User: The target is the Listeria protein Lin2157: MVKVTYDGVYVLSVKEDVPAAGILHAGDLITEIDGQSFKSSQEFIDYIHSKKVGDTVKIKYKHGNKNEEASIKLTAIDKKGTPGIGITLVDDLEHHHHHH
The starting nanobody, numbered sequentially like the target, is: QVQLVESGGGVVQPGRSLRLSCAASGSISSIIDMGWYRQAPGKQRELVASITIGSGKTNYADSVKGRFTISRDNSKNTMYLQMNSLKPEDTAVYYCYAAAPKNYDGDFALAILYWGQGTQVTVSS

In silico complex, binder last:
């Protein structure tokens, strides 16, 4: 039986020409937003969607072994004006095999 | 569903090269990204390299830039990782992955990952 552990939101890619470009990179792990942790990628996404384009969110993330913080201004990520950071993220990177 | 099969791992001396392959089959038309993660004993899983399907834009971890090259052969549905100037710290299980959109709306959002079984790379003198 494989045990799945939720680590946070992993950044898979970052859109060009968004405020997050050059701040977040593929492989970063986001752990907090506006001082709050979250239990799922959906909670993270829902929080961002409750904001408006032009709002700023403060994130904590791991870049390699370093803990970082940044403020990121939200932009429209689609033609409907949906606020977002402009990243593709993954739900988890599980894959502990059960070894004994 | 997407199936991924890695090959090309092995044991090599420092300074040598290896080429990993990842062959994809199944429902591959939905894939938007492919790449490699690696995990060494006692360390966190780390992104090594990725390539965006379509544009061919690549990404590399800082620790491998200039030494590793990711590429893809569309005609064979196969992705490659050329690993040059290998160091002992490159020792890890290398996993290929493929990403498909979970909530498709035409922009970057949430993805599902499909994984290969992994291939061991050991660099020792």

Expert: All structures and binding outcomes here are computed predictions, not measurements.

User: The first step makes binder substitutions D33Y in CDR1 and Y97H, A99V and A111I in CDR3. The starting design has no reliable pose, so its contacts are unknown. Does this improve complementarity with the target?

Expert: No, predicted binding worsens. The variant cannot be placed reliably either, so no contacts explain why.

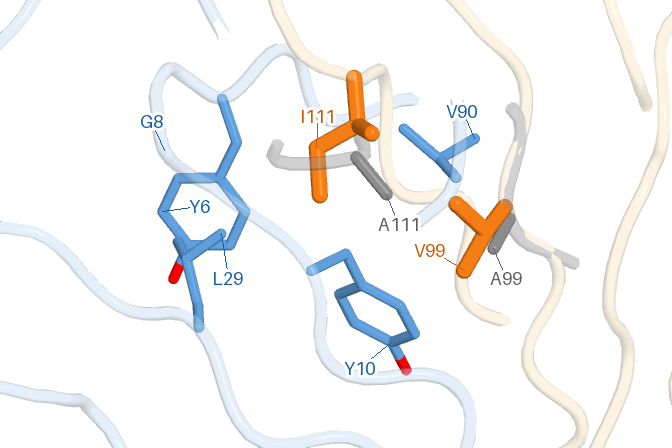
Binder substitutions A111I and A99V near target Y10, L29 and V90, with old side chains gray, new ones orange and target residues blue. The close-ups each come from a single predicted structure, whose polar contacts are dashed; only those that persist from model to model count as bonds in the text.

User: State whether D33F, with N59S in CDR2 and K102T and F108V in CDR3, is favourable or unfavourable for binding.

Expert: Unfavourable, by prediction. The pose stays uncertain, and the starting design remains the reference.

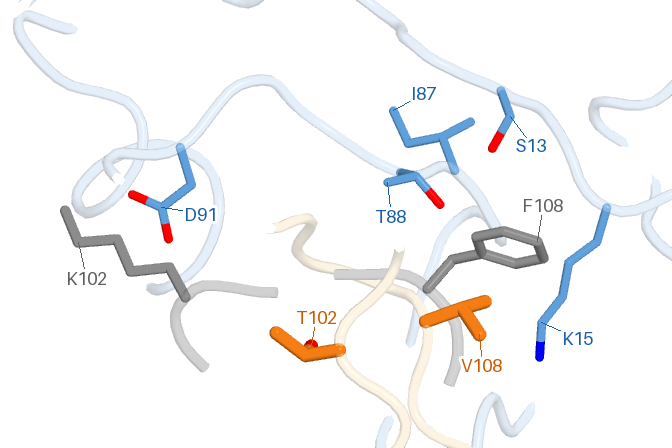
F108V and K102T beside target K15, T88 and D91.

User: Should I expect D107Q and L113Y, both in CDR3, to boost binding?

Expert: No, expect a decline. The pair removes a charge and adds an aromatic ring, but without a credible pose the cause is unclear.

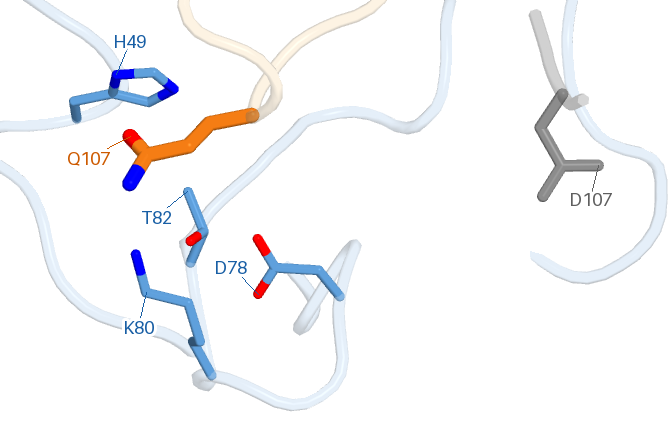
D107Q near target H49, D78 and K80.

User: Do D33W and the CDR3 substitutions D107T, L110V and L113S improve the fit?

Expert: No, modelled binding weakens, again with no dependable pose. All three aromatics tried at binder position 33 accompany declines, though none is tested alone.

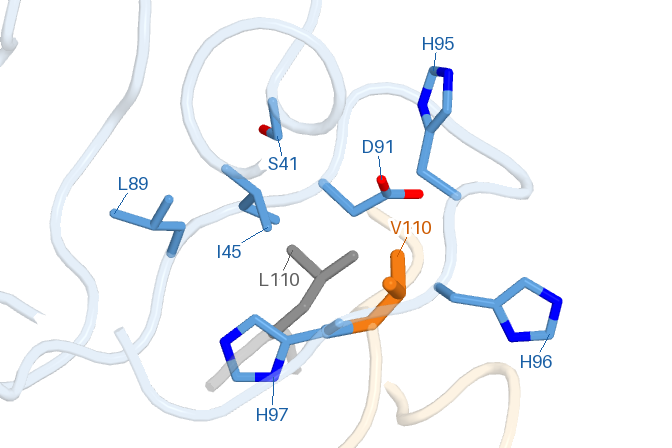
L110V among target S41, I45 and L89.

User: Is A99K with F108L, both in CDR3, favourable or unfavourable?

Expert: Unfavourable in the prediction. The binder still has no settled placement to interpret.

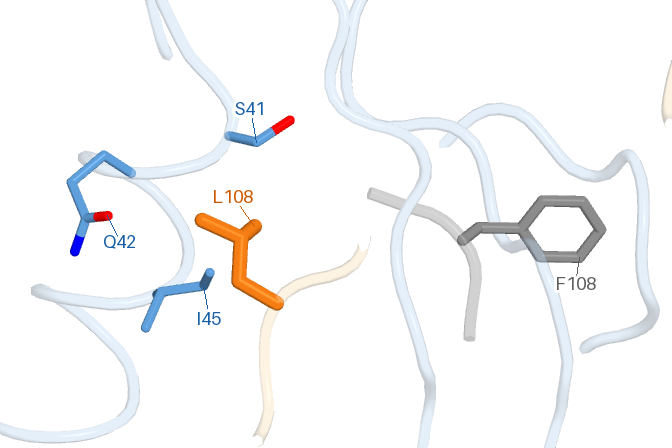
F108L near target S41, Q42 and I45.

User: Should I expect a boost from T52E in CDR2 and L110I in CDR3?

Expert: Yes, a large boost is predicted, and this becomes the reference. A well-defined pose appears, with binder I110 against target I45 and L89, and binder E52 grazing target S13. Isoleucine branches closer to the backbone than leucine, which may suit this hydrophobic patch between helix and strand, though the credit cannot be divided between the substitutions.

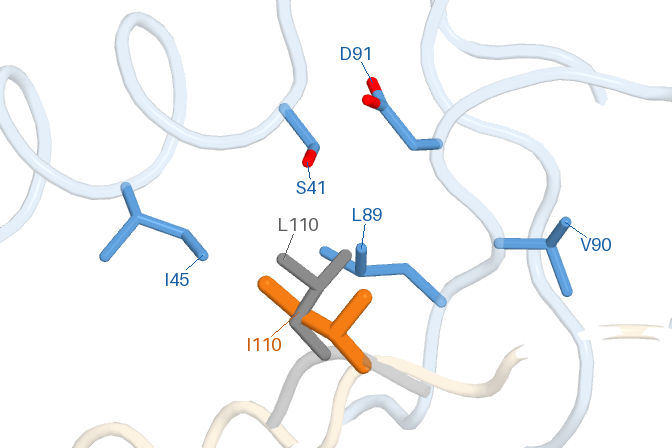
L110I among target S41, I45 and L89.

User: Binder D33 now rests on target L12, and binder F108 brushes target I87. Do D33E and F108Y improve complementarity?

Expert: No, computed binding worsens. Binder E33 keeps target L12, Y108 skims target T88, and binder L113 gains target L93. These contacts do not explain the decline.

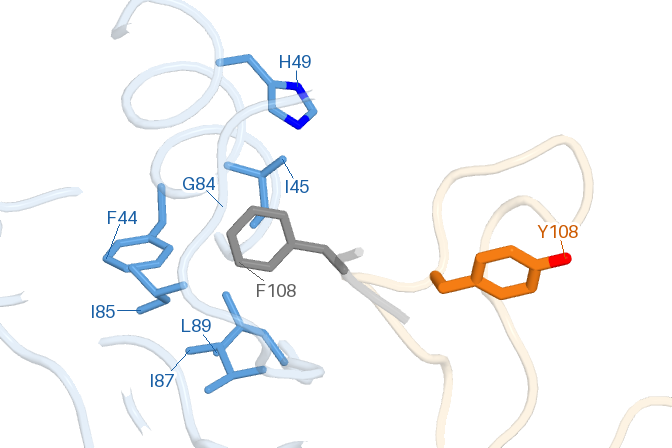
F108Y near target I45, H49 and I87.

User: Binder S50, in CDR2, lightly contacts target A26, as F108 does target I87. State whether S50K with F108M is favourable or unfavourable.

Expert: It is predicted to be unfavourable. Binder K50 lies against target L12, while M108 has no lasting contact. A positive charge beside leucine may be costly, as may losing the aromatic ring.

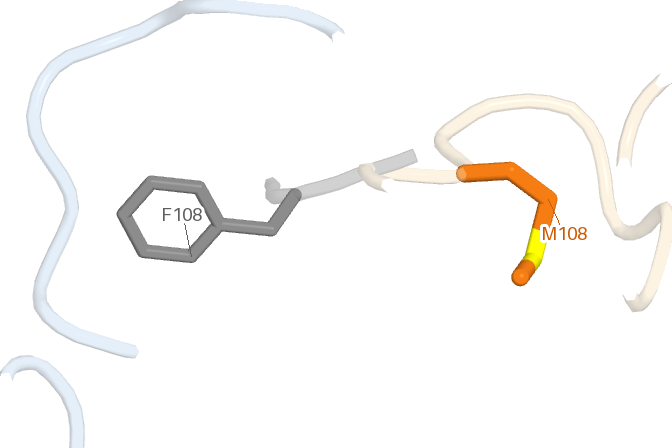
F108M, with no target residue close enough to draw.

User: Binder M34 in CDR1 and G56 in CDR2 have no stable target contacts. In CDR3, F108 brushes target I87, and A109 forms a backbone-to-backbone hydrogen bond with target L89. Should I expect M34I, G56S, F108P and A109D to boost binding?

Expert: Yes, a boost is expected, and all four enter the reference. Binder D109 keeps the backbone bond, P108 grazes target T88, and E52 settles against target S13, while binder I34 and S56 stay unengaged. Proline may stiffen the loop beside the backbone pairing, but its effect is not isolated.

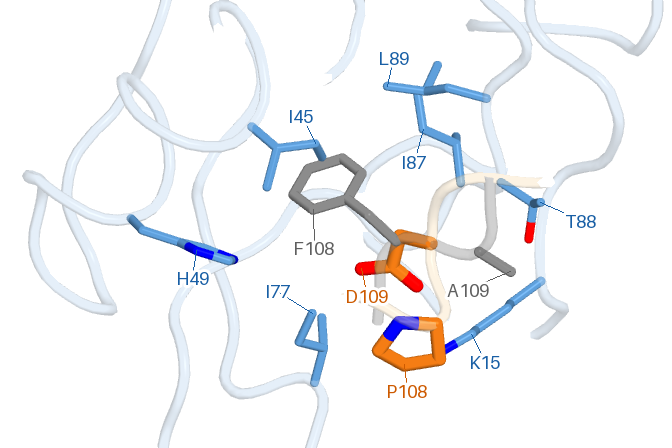
A109D and F108P beside target I87, T88 and L89.

User: Binder D107 has no persistent contact, while I110 sits against target helix residues S41, Q42 and I45. Do D107W and I110H improve complementarity?

Expert: No, predicted binding is far worse. Binder W107 meets target V14, K15, G86 and I87, and hydrogen-bonds to target T88 and, backbone to backbone, I77. Binder H110 touches target S41 and I45, with a hydrogen bond to S41. More contacts need not help: a polar ring replacing isoleucine may cost more than they return.

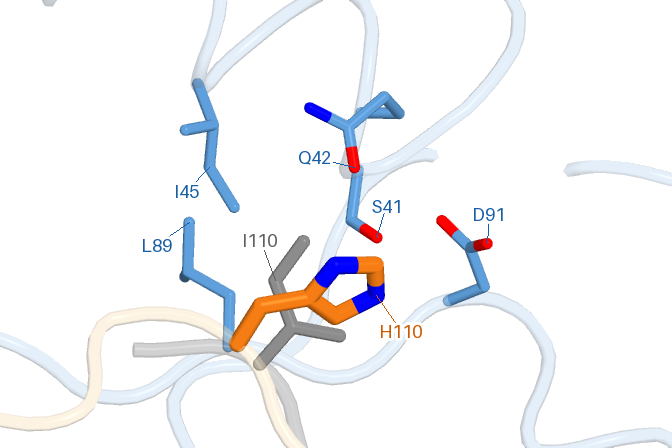
I110H among target S41, Q42 and I45.

User: Binder N59 contacts target A26, Y97 target L12, I110 the target helix, and L113 target V90. Is combining N59L, Y97I, I110S and L113F favourable or unfavourable?

Expert: Strongly unfavourable in the prediction, and no reliable pose remains. Changing four contacting residues together probably removes too much support, and serine offers little of isoleucine's hydrophobic surface.

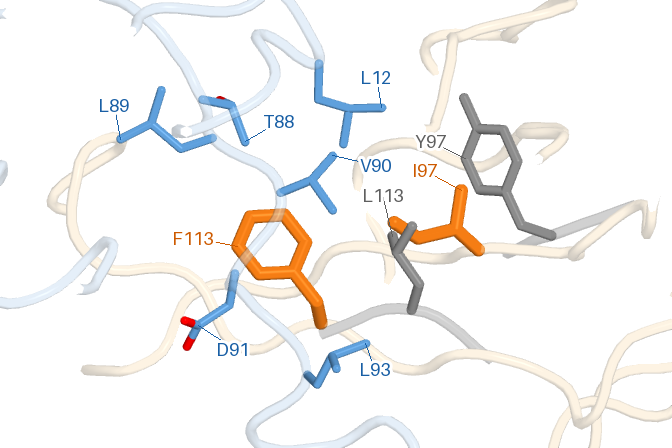
L113F and Y97I near target L12, V90 and L93.

User: Binder K102 has no consistent partner, and L113 leans on target V90. Should I expect K102R and L113I to boost binding?

Expert: No, expect a steep decline. Binder R102 remains unengaged and I113 still meets target V90. Elsewhere, binder D33 loses target L12, Y37 loses target L93, and D62 loses its hydrogen bond to target H63. Even conservative substitutions may alter how the whole binder sits.

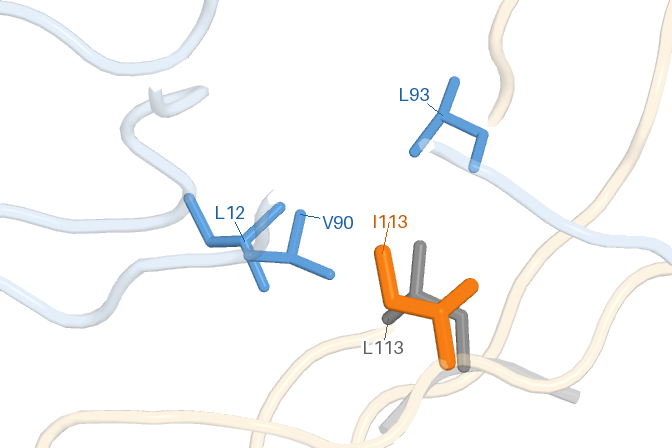
L113I beside target L12, V90 and L93.

User: Binder E52 rests on target S13, and D109 pairs with the backbone of target L89. Do E52D and D109E improve the fit?

Expert: No, modelled binding is about unchanged, so the reference stays. The shorter binder D52 loses its contact. The longer E109 keeps the backbone bond, reaches target I45 and I77, and hydrogen-bonds to target H49. The gain and loss may cancel.

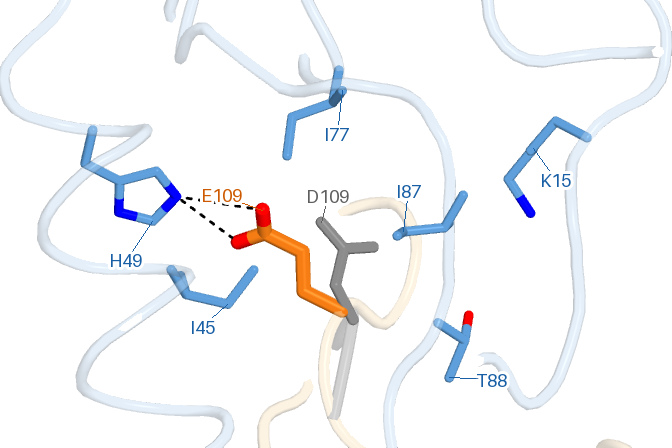
D109E near target I45, H49 and I77.

User: Binder D33 touches target L12, D109 target L89, I110 the target helix, and L113 target V90. State whether D33E, D109M, I110V and L113F together are favourable or unfavourable.

Expert: Very unfavourable, as computed. Binder E33 retains target L12, M109 keeps the backbone bond and adds target T88, and F113 spans target L12, V90 and L93. However, binder V110 touches target L89 instead of the helix, and binder E52 and Y97 lose target S13 and L12, respectively. Valine may underfill its site, while phenylalanine may crowd out Y97.

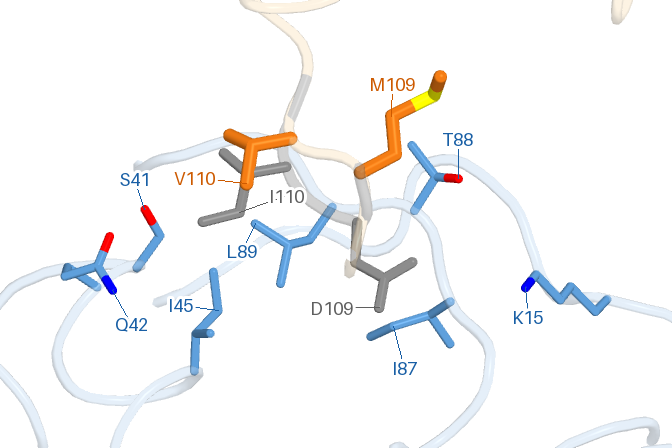
D109M and I110V near target I45, T88 and L89.

User: Binder E52 lies against target S13, and Y97 against target L12. Should I expect a boost from E52L and Y97R?

Expert: No, expect a large drop. The pose becomes uncertain, leaving no contacts to read. Charged arginine is plausibly a poor replacement for an aromatic ring against leucine, though E52L may contribute.

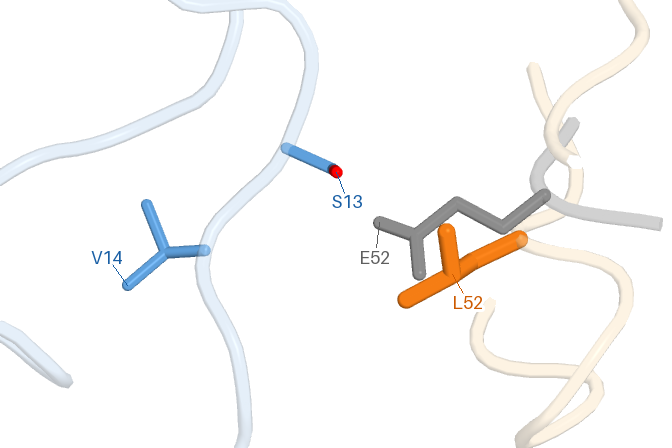
E52L beside target S13 and V14.

User: Binder D33 meets target L12, D107 lacks a stable partner, P108 grazes target T88, and I110 contacts the target helix. Do D33L, D107H, P108T and I110V improve complementarity?

Expert: No, predicted binding falls sharply. Binder L33 keeps target L12, H107 and T108 skim target D78 and T88, respectively, and V110 meets target I45 and L89. The pose shifts, and binder Y37, L47 and E52 lose their contacts with target L93, A26 and S13. A looser loop with a smaller hydrophobic anchor could be responsible.

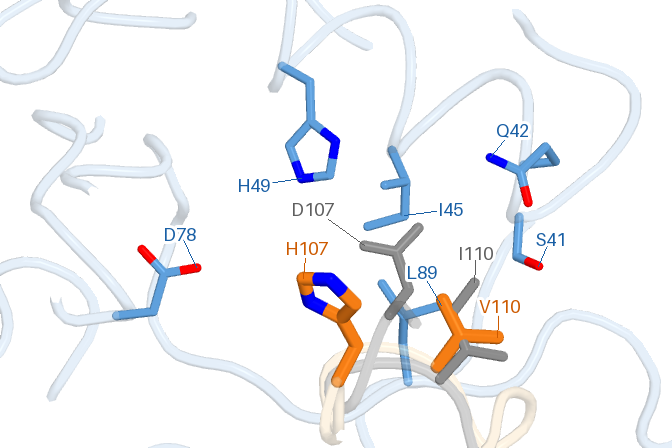
I110V and D107H near target I45, D78 and L89.

User: With binder D33 on target L12 and D107 still unengaged, is D33N with D107P favourable or unfavourable?

Expert: Highly favourable in the prediction, and this becomes the reference. Binder N33 stays on target L12 and P107 rests against target D78, although binder Y37 and W115 lose target L93. Asparagine removes a charge beside leucine at nearly the same size. Proline may steady the loop and relieve repulsion from the target's acidic D78. Either or both could account for the gain.

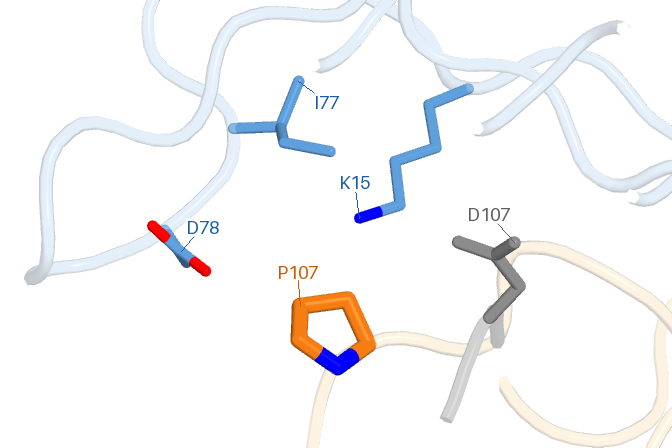
D107P near target K15, I77 and D78.

User: Which design is best overall?

Expert: The latest reference, predicted to bind far better than the start. It carries D33N, M34I, T52E, G56S, D107P, F108P, A109D and L110I: QVQLVESGGGVVQPGRSLRLSCAASGSISSIINIGWYRQAPGKQRELVASIEIGSSKTNYADSVKGRFTISRDNSKNTMYLQMNSLKPEDTAVYYCYAAAPKNYDGPPDIAILYWGQGTQVTVSS

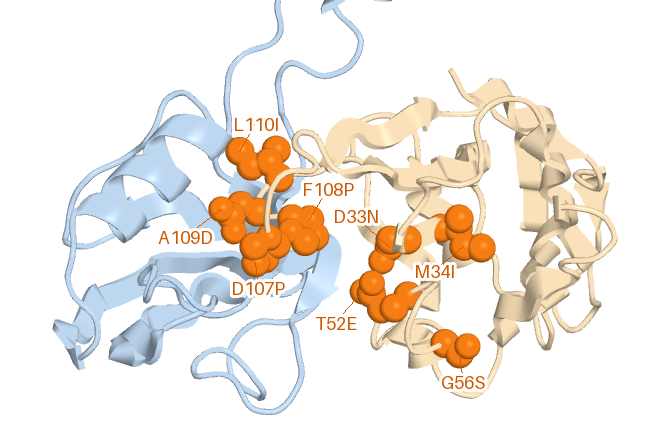
The final complex, with the target pale blue, the binder pale orange and side chains that differ from the start as orange spheres.

User: What does this target want from a binder?

Expert: The predictions favour a CDR3 that pairs with the target backbone, through binder P108 to target T88, D109 to target L89, and A111 to target L89 and D91. Around it, they favour isoleucine at binder 110 against the target helix, leucine at 113 on target V90, and prolines at 107 and 108. Binder K102 adds a salt bridge to target D91.

Target L12 appears best served by the binder's aromatic Y97 and small, neutral N33. Binder L47 and N59 add support at target A26, and binder D62 hydrogen-bonds to target H63.

Every step combines substitutions, so individual preferences are inferred. Still, the predictions argue against smaller or polar residues at binder 110, larger ones at 33, replacing Y97 or L113, and adding contacts at the expense of these anchors.